Designing a nanobody against an Immunity protein 30 domain-containing protein

The target is an Immunity protein 30 domain-containing protein from unclassified Oscillospiraceae, or possibly one domain of it: MSLLWMEHEPEFLHLVDTAFDHCQKEQTSYFDALPKHVQRIIYRDTRYNIDFLYTAYVLNDDKIMKDYASWLLRLMKSVLKDNLPEKTEDYVFRHFEHIRQAISEVIPAEKQAALFALIDCAQAGIREGDAVFPYRKRSVFAL

The starting nanobody, numbered sequentially along its chain, is: DVQLQASGGGSVQAGGSLRLSCVASQNINDFQSMGWYRQVPGSQRERVALIYSYYPVYAGSVEGRFTISRDNAKNSIYLQMNNLKPEDSAVYYCRARIYTQYWGQGTQVTVSS

Predicted structure:
Amino acid sequence: MSLLWMEHEPEFLHLVDTAFDHCQKEQTSYFDALPKHVQRIIYRDTRYNIDFLYTAYVLNDDKIMKDYASWLLRLMKSVLKDNLPEKTEDYVFRHFEHIRQAISEVIPAEKQAALFALIDCAQAGIREGDAVFPYRKRSVFAL
Amino acid sequence: DVQLQASGGGSVQAGGSLRLSCVASQNINDFQSMGWYRQVPGSQRERVALIYSYYPVYAGSVEGRFTISRDNAKNSIYLQMNNLKPEDSAVYYCRARIYTQYWGQGTQVTVSS
Repeated sequence: MSLLWMEHEPEFLHLVDTAFDHCQKEQTSYFDALPKHVQRIIYRDTRYNIDFLYTAYVLNDDKIMKDYASWLLRLMKSVLKDNLPEKTEDYVFRHFEHIRQAISEVIPAEKQAALFALIDCAQAGIREGDAVFPYRKRSVFAL
Repeated sequence: DVQLQASGGGSVQAGGSLRLSCVASQNINDFQSMGWYRQVPGSQRERVALIYSYYPVYAGSVEGRFTISRDNAKNSIYLQMNNLKPEDSAVYYCRARIYTQYWGQGTQVTVSS
């Protein structure tokens, strides 16, 4: 198993598409009215979230997912500031709920429990705030 | 900008077959995925079938009855729909994705009992 395998496999792309579809379904007319470059950024971010999820799964290292989610929250607070109608924490937390729902629909049952536990780790990282643990981030790229 | 033209809809009796076609304005090898969604009035669009290069994925309600395929020479994908049921009646939209998604205009499928 490798990170390059995950990015090119139909299963990875199918999970990304499924999570993204859940993201947009509540506000289909609003979402489709967004500029294409904004839609691209949201899709890219969904891909990154799932890529890090699979990295943590492959490495059996939930700290990777927690550290990533904490970093993502800090980044989103910096980029979005007060531009959302809701708290950034709630937005990012809900994004991981859409990924959880997609996992339940697309991923074989034997893998789901481990992936759900990693989503819990990500969501714990979001609740705990800005704690960043760069530990293990380099080992992901050393595969 | 990507343009998609869907066709092949129509009316058929339950148990019948239809084949939908979707022609893209560019080489379909450029897309991460293509596929079909369907929508009845008052409901959200639902996934029917997707194809990722050579790998098809189906909604449970159509598995075993529908087959998605691609023809690179014609820049087209197809949806062969067999053993149609009244529940399959909908507007069928083709979709292509690079990063953003692109939709065709839709084609109506009506299955009478």

Every structure here is predicted, and every verdict on binding comes from scoring those predicted interfaces, not from measurement.

The first step is Y99M, in the nanobody's CDR3. The starting design has no reliable placement on the target, so Y99 has no contacts to describe. The mutant is predicted to bind better and becomes the best design so far. M99 only grazes target R40, Y43 and R44. A flexible methionine may fit among these long side chains more easily than a rigid ring, though such light contact explains little.

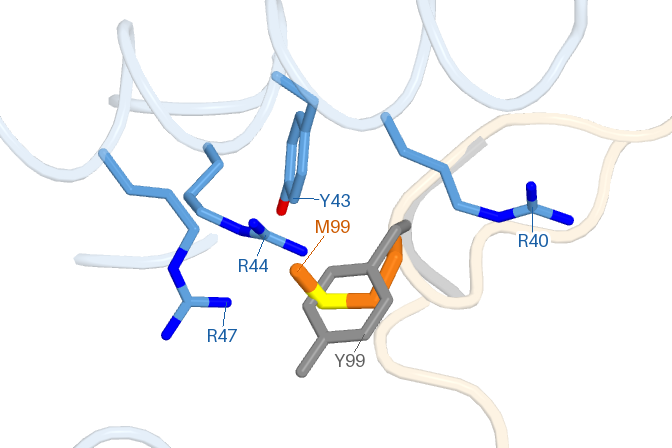
Y99M beside target R40, Y43, R44 and R47, with the old side chain gray, the new one orange and target residues blue. These views use one predicted model apiece and draw its polar contacts as dashes; the text follows the consensus of the predictions, so the two can differ.

Step two is Q32H/I98T. In CDR1, Q32 rests against target Y43, while I98 in CDR3 has no lasting contact. Predicted affinity increases, and both mutations are carried forward. H32 lies against target L13 and hydrogen-bonds to target R47, T98 brushes Y43, and binder M99 now packs against target R47. Some polar links disappear, including a salt bridge from binder R95 to target D21. The gain may come from a better fit around target R47, but neither mutation can be credited separately.

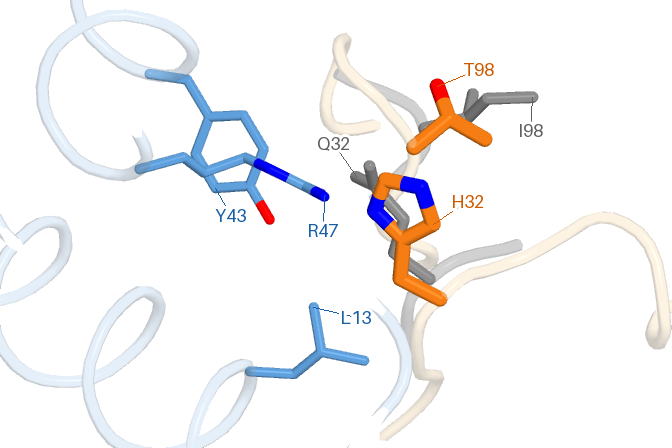
Q32H/I98T with target L13, Y43 and R47.

Step three is L50K/Y52I/T98S/T100S. In CDR2, L50 grazes target D17, and Y52 lies across target P10, L13, H14 and D17, hydrogen-bonding to D17. In CDR3, T98 brushes target Y43 and T100 rests on R40. The variant is far inferior by the score. K50 forms a salt bridge with D17 and a hydrogen bond to H14, and the serines keep the threonines' contacts. However, I52 no longer reaches D17, and the binder's framework R47 loses its hydrogen bonds to target D17 and T18. These losses plausibly outweigh the new salt bridge.

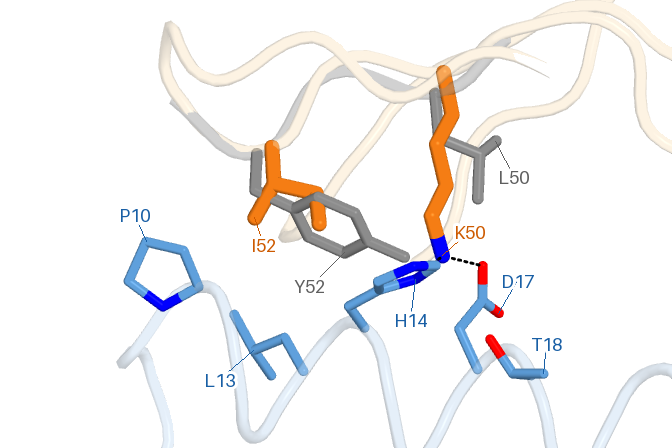
Y52I and L50K with target P10, L13, H14, D17 and T18.

Step four returns to the step-two design with M99H. The methionine sits against target Y43, R44 and R47. Predicted affinity decreases sharply. H99 keeps only the Y43 contact, suggesting that the shorter, more polar side chain cannot replace methionine's packing along the arginines in this design.

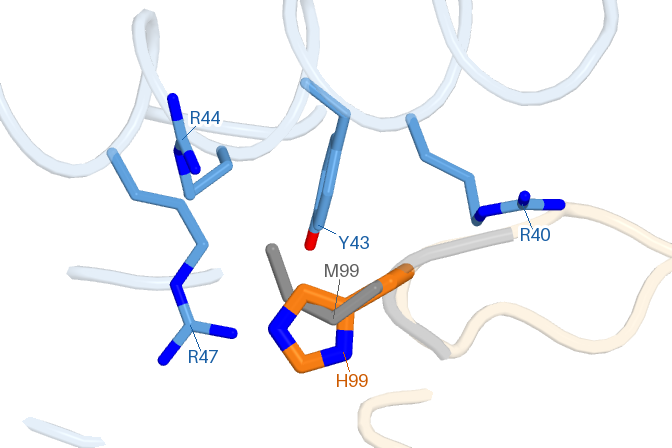
M99H with target R40, Y43, R44 and R47.

Step five is Y52G/R97G. Binder Y52 covers the target patch from P10 to D17, while R97 in CDR3 forms a salt bridge with D17 and leans on Y43. This variant underperforms badly in silico. It has no dependable docking position, so new contacts cannot be assigned. Glycine removes both side chains, and probably with them much of the hold on D17.

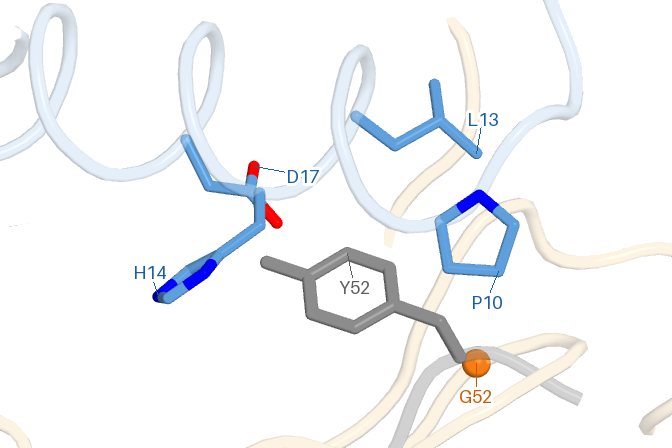
Y52G, laid onto the earlier design's pose, with target P10, L13, H14 and D17.

Step six is Y52K/Y55F/R95N/T100Q. Binder Y52 and R95 both engage target D17, by hydrogen bond and salt bridge respectively, while Y55 touches P10 and T100 touches R40. The variant is predicted to bind much worse, and its placement is uncertain. Lysine lacks tyrosine's flat packing surface and asparagine lacks arginine's charge, so either could be responsible.

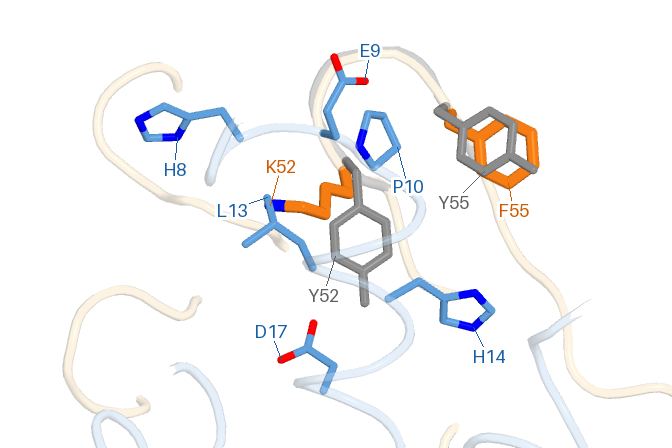
Y52K and Y55F, laid onto the earlier design's pose, with target H8, E9, P10, L13, H14 and D17.

Step seven is N29S/S53T/T98P/M99Y. Binder N29 and S53 make no persistent contact, T98 brushes target Y43, and M99 packs against Y43, R44 and R47. By the score, the result is greatly inferior. No trustworthy complex emerges. Proline may distort CDR3, and position 99 regains the tyrosine that fared worse in step one, but the effects cannot be separated.

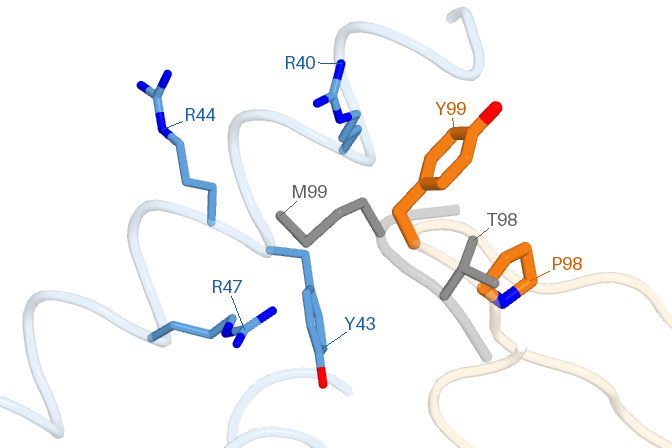
M99Y and T98P with target R40, Y43, R44 and R47.

Step eight is V57L, in CDR2, where the valine rests against target H14. Predicted affinity decreases steeply, and the nanobody no longer docks convincingly. The mutation adds just one carbon and moves the branch point outward. That suggests a tight fit at H14 or a need for valine's shape in CDR2, though no contacts are available to confirm either.

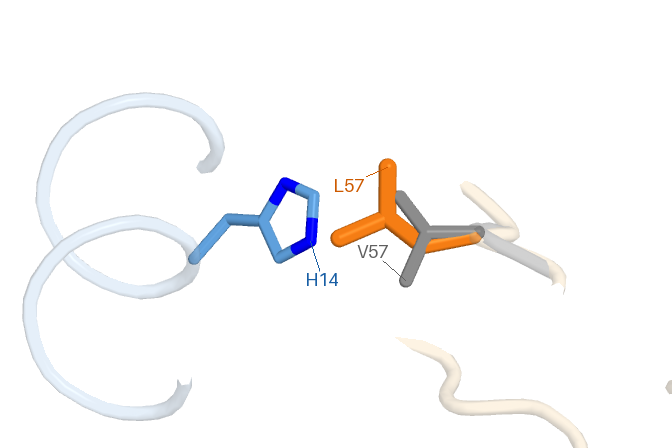
V57L, laid onto the earlier design's pose, with target H14.

Step nine is Y52R/R95Y. Both original binder residues meet target D17, the tyrosine through a hydrogen bond and the arginine through a salt bridge. The swap is predicted to bind far worse and leaves the binding position unresolved. The nanobody has the same composition as before, so where the ring and the charge sit appears to matter.

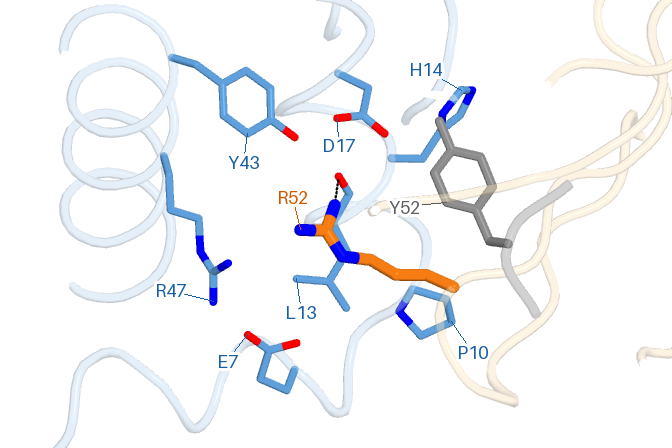
Y52R with target E7, P10, L13, H14, D17, Y43 and R47.

Step ten is Y55K, at a CDR2 residue that lies against target P10. Predicted affinity is essentially unchanged, and the step-two design remains the best design so far. K55 also lies against P10. Lysine's hydrocarbon stem can apparently serve this contact as well as a ring.

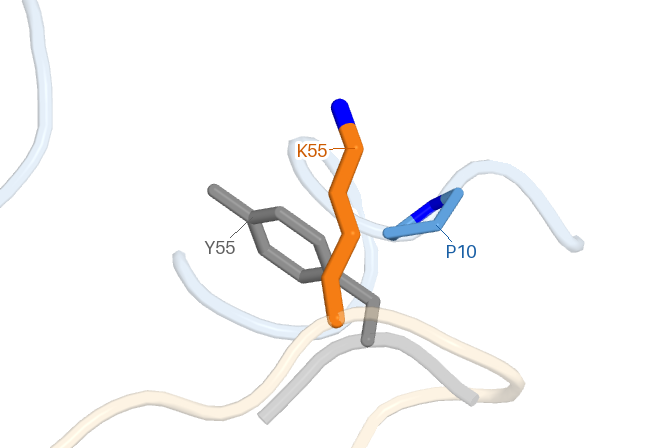
Y55K with target P10.

Step eleven is N29S/Y55K/M99H/T100D. Binder N29 has no regular partner, Y55 touches target P10, M99 lies along Y43, R44 and R47, and T100 rests on R40. The combination outperforms the best design so far in silico, and all four mutations are carried forward. S29 still has no regular partner and K55 keeps P10. H99 now packs against R40, while D100 forms a salt bridge with R40 and touches K36. Binder H32 shifts its hydrogen bond from target R47 to Y43.

An acidic side chain suits this basic patch, making D100 a plausible contributor, although it is not tested alone. Note that M99H was very costly by itself: a mutation's effect can depend on the changes that accompany it.

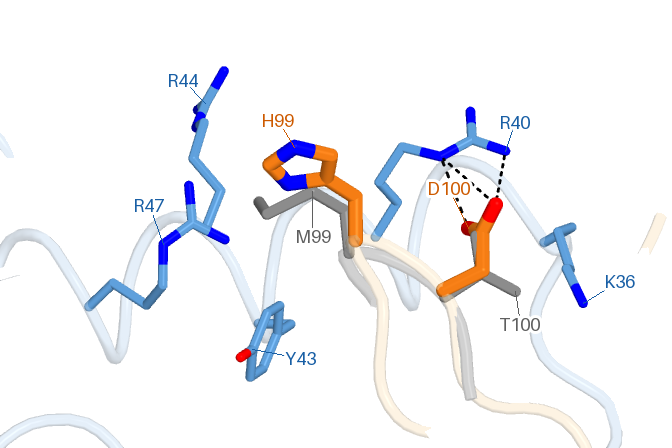
M99H and T100D with target K36, R40, Y43, R44 and R47.

Step twelve is H32Q. The histidine packs against target L13 and Y43 and hydrogen-bonds to Y43. The two designs are about level by the score, so H32 stays. Q32 keeps the L13 contact and hydrogen-bonds to target Y43 and R47. Either polar side chain seems adequate here, which cautions against crediting step two to histidine alone.

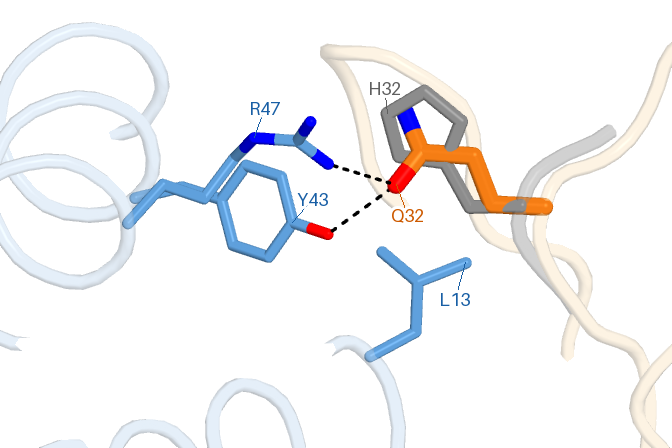
H32Q with target L13, Y43 and R47.

Step thirteen is H32M/Y52M/R97L/D100Q. Binder H32 hydrogen-bonds to target Y43, Y52 covers the patch from P10 to D17, and R97 and D100 form salt bridges with D17 and R40 respectively. The variant underperforms by a wide margin in silico, with no credible docking. The replacements can make neither salt bridge, and methionines are poor hydrogen-bonders, so the loss of several polar anchors is a likely cause.

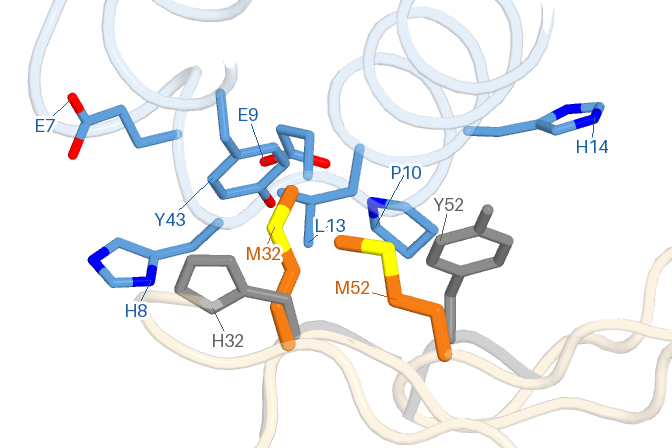
Y52M and H32M, laid onto the earlier design's pose, with target E7, H8, E9, P10, L13, H14 and Y43.

Step fourteen is Y52G alone. The tyrosine packs against target P10, L13, H14 and D17 and hydrogen-bonds to D17. The mutant is predicted to bind much worse and finds no reliable position. This isolates position 52, and implies that the interface depends on the tyrosine, although glycine may also loosen CDR2.

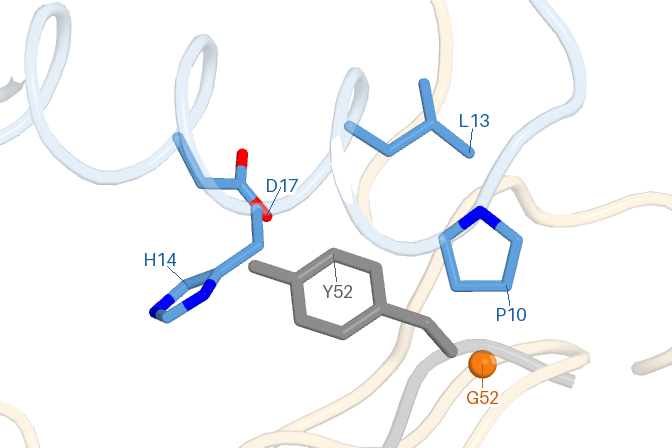
Y52G, laid onto the earlier design's pose, with target P10, L13, H14 and D17.

Step fifteen is H32S/Y52V/H99F/Y102R. Binder H32 touches target L13 and Y43, Y52 spans P10 to D17, H99 rests on R40, and Y102 in CDR3 skims K36. There is a large decrease in predicted affinity, and the arrangement of the complex is uncertain. Valine has neither the reach nor the hydroxyl of Y52, which could be explanation enough. R102 may also be unwelcome beside the positive K36.

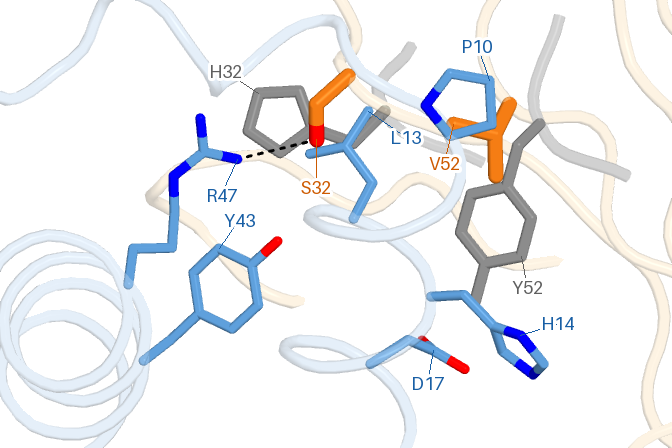
Y52V and H32S with target P10, L13, H14, D17, Y43 and R47.

Step sixteen is H32Y/T98Y/H99Y/D100F. Binder H32 engages target L13 and Y43, T98 brushes Y43, H99 rests on R40, and D100 touches K36 and pairs with R40. The variant performs about equally in silico and is not kept. Y32 packs against target L13, Y43 and R47, Y98 still only brushes Y43, Y99 spreads over R40, Y43, R44 and R47, and F100 meets K36 and Q39. Broader aromatic packing may offset the lost salt bridge and Y43 hydrogen bond. Tyrosine at 99 is thus tolerated in this setting, despite step one.

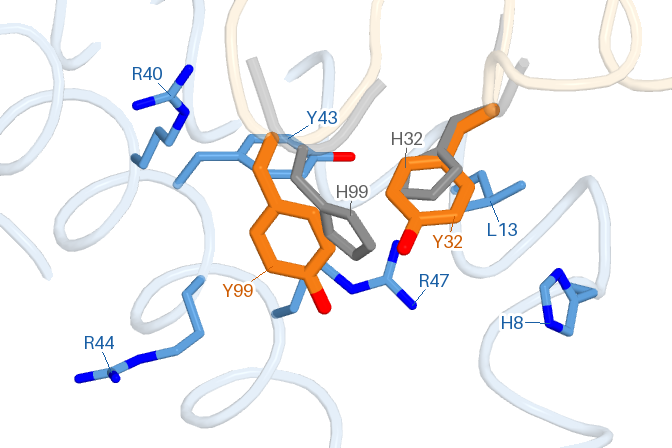
H99Y and H32Y with target H8, L13, R40, Y43, R44 and R47.

The best design overall comes from step eleven and carries N29S/Q32H/Y55K/I98T/Y99H/T100D. It is predicted to bind far better than the start, with moderate confidence in the modelled interface. Its sequence is: DVQLQASGGGSVQAGGSLRLSCVASQNISDFHSMGWYRQVPGSQRERVALIYSYKPVYAGSVEGRFTISRDNAKNSIYLQMNNLKPEDSAVYYCRARTHDQYWGQGTQVTVSS

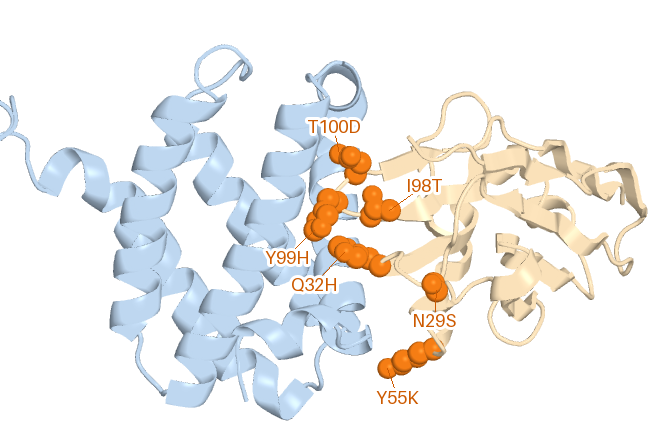
The whole final complex, with the target pale blue, the nanobody pale orange and side chains that differ from the start as orange spheres.

On this helical target surface, the predictions favor surrounding D17 with hydrogen-bond donors and positive charge, here from binder S33, Y52, R95 and R97. They favor tyrosine at 52, covering target P10, L13 and H14, and a compact valine at 57 against H14. The framework also takes part, though it is never mutated: binder Y37 and R47 engage target D21, and Q44 meets K25.

Elsewhere the predictions allow more choice. Position 32 accepts histidine or glutamine near target L13 and Y43, and position 55 accepts tyrosine or lysine against P10. Along the basic stretch from target K36 to R47, the favored options are methionine at binder 99, histidine at 99 with aspartate at 100, or a set of aromatic residues, the last two seen only alongside other changes.

The predictions argue against leucine at 57, against histidine at 99 introduced on its own, and against replacing Y52, since every variant without it scores far worse. R95 and R97 also look worth keeping, although they are only ever changed together with Y52.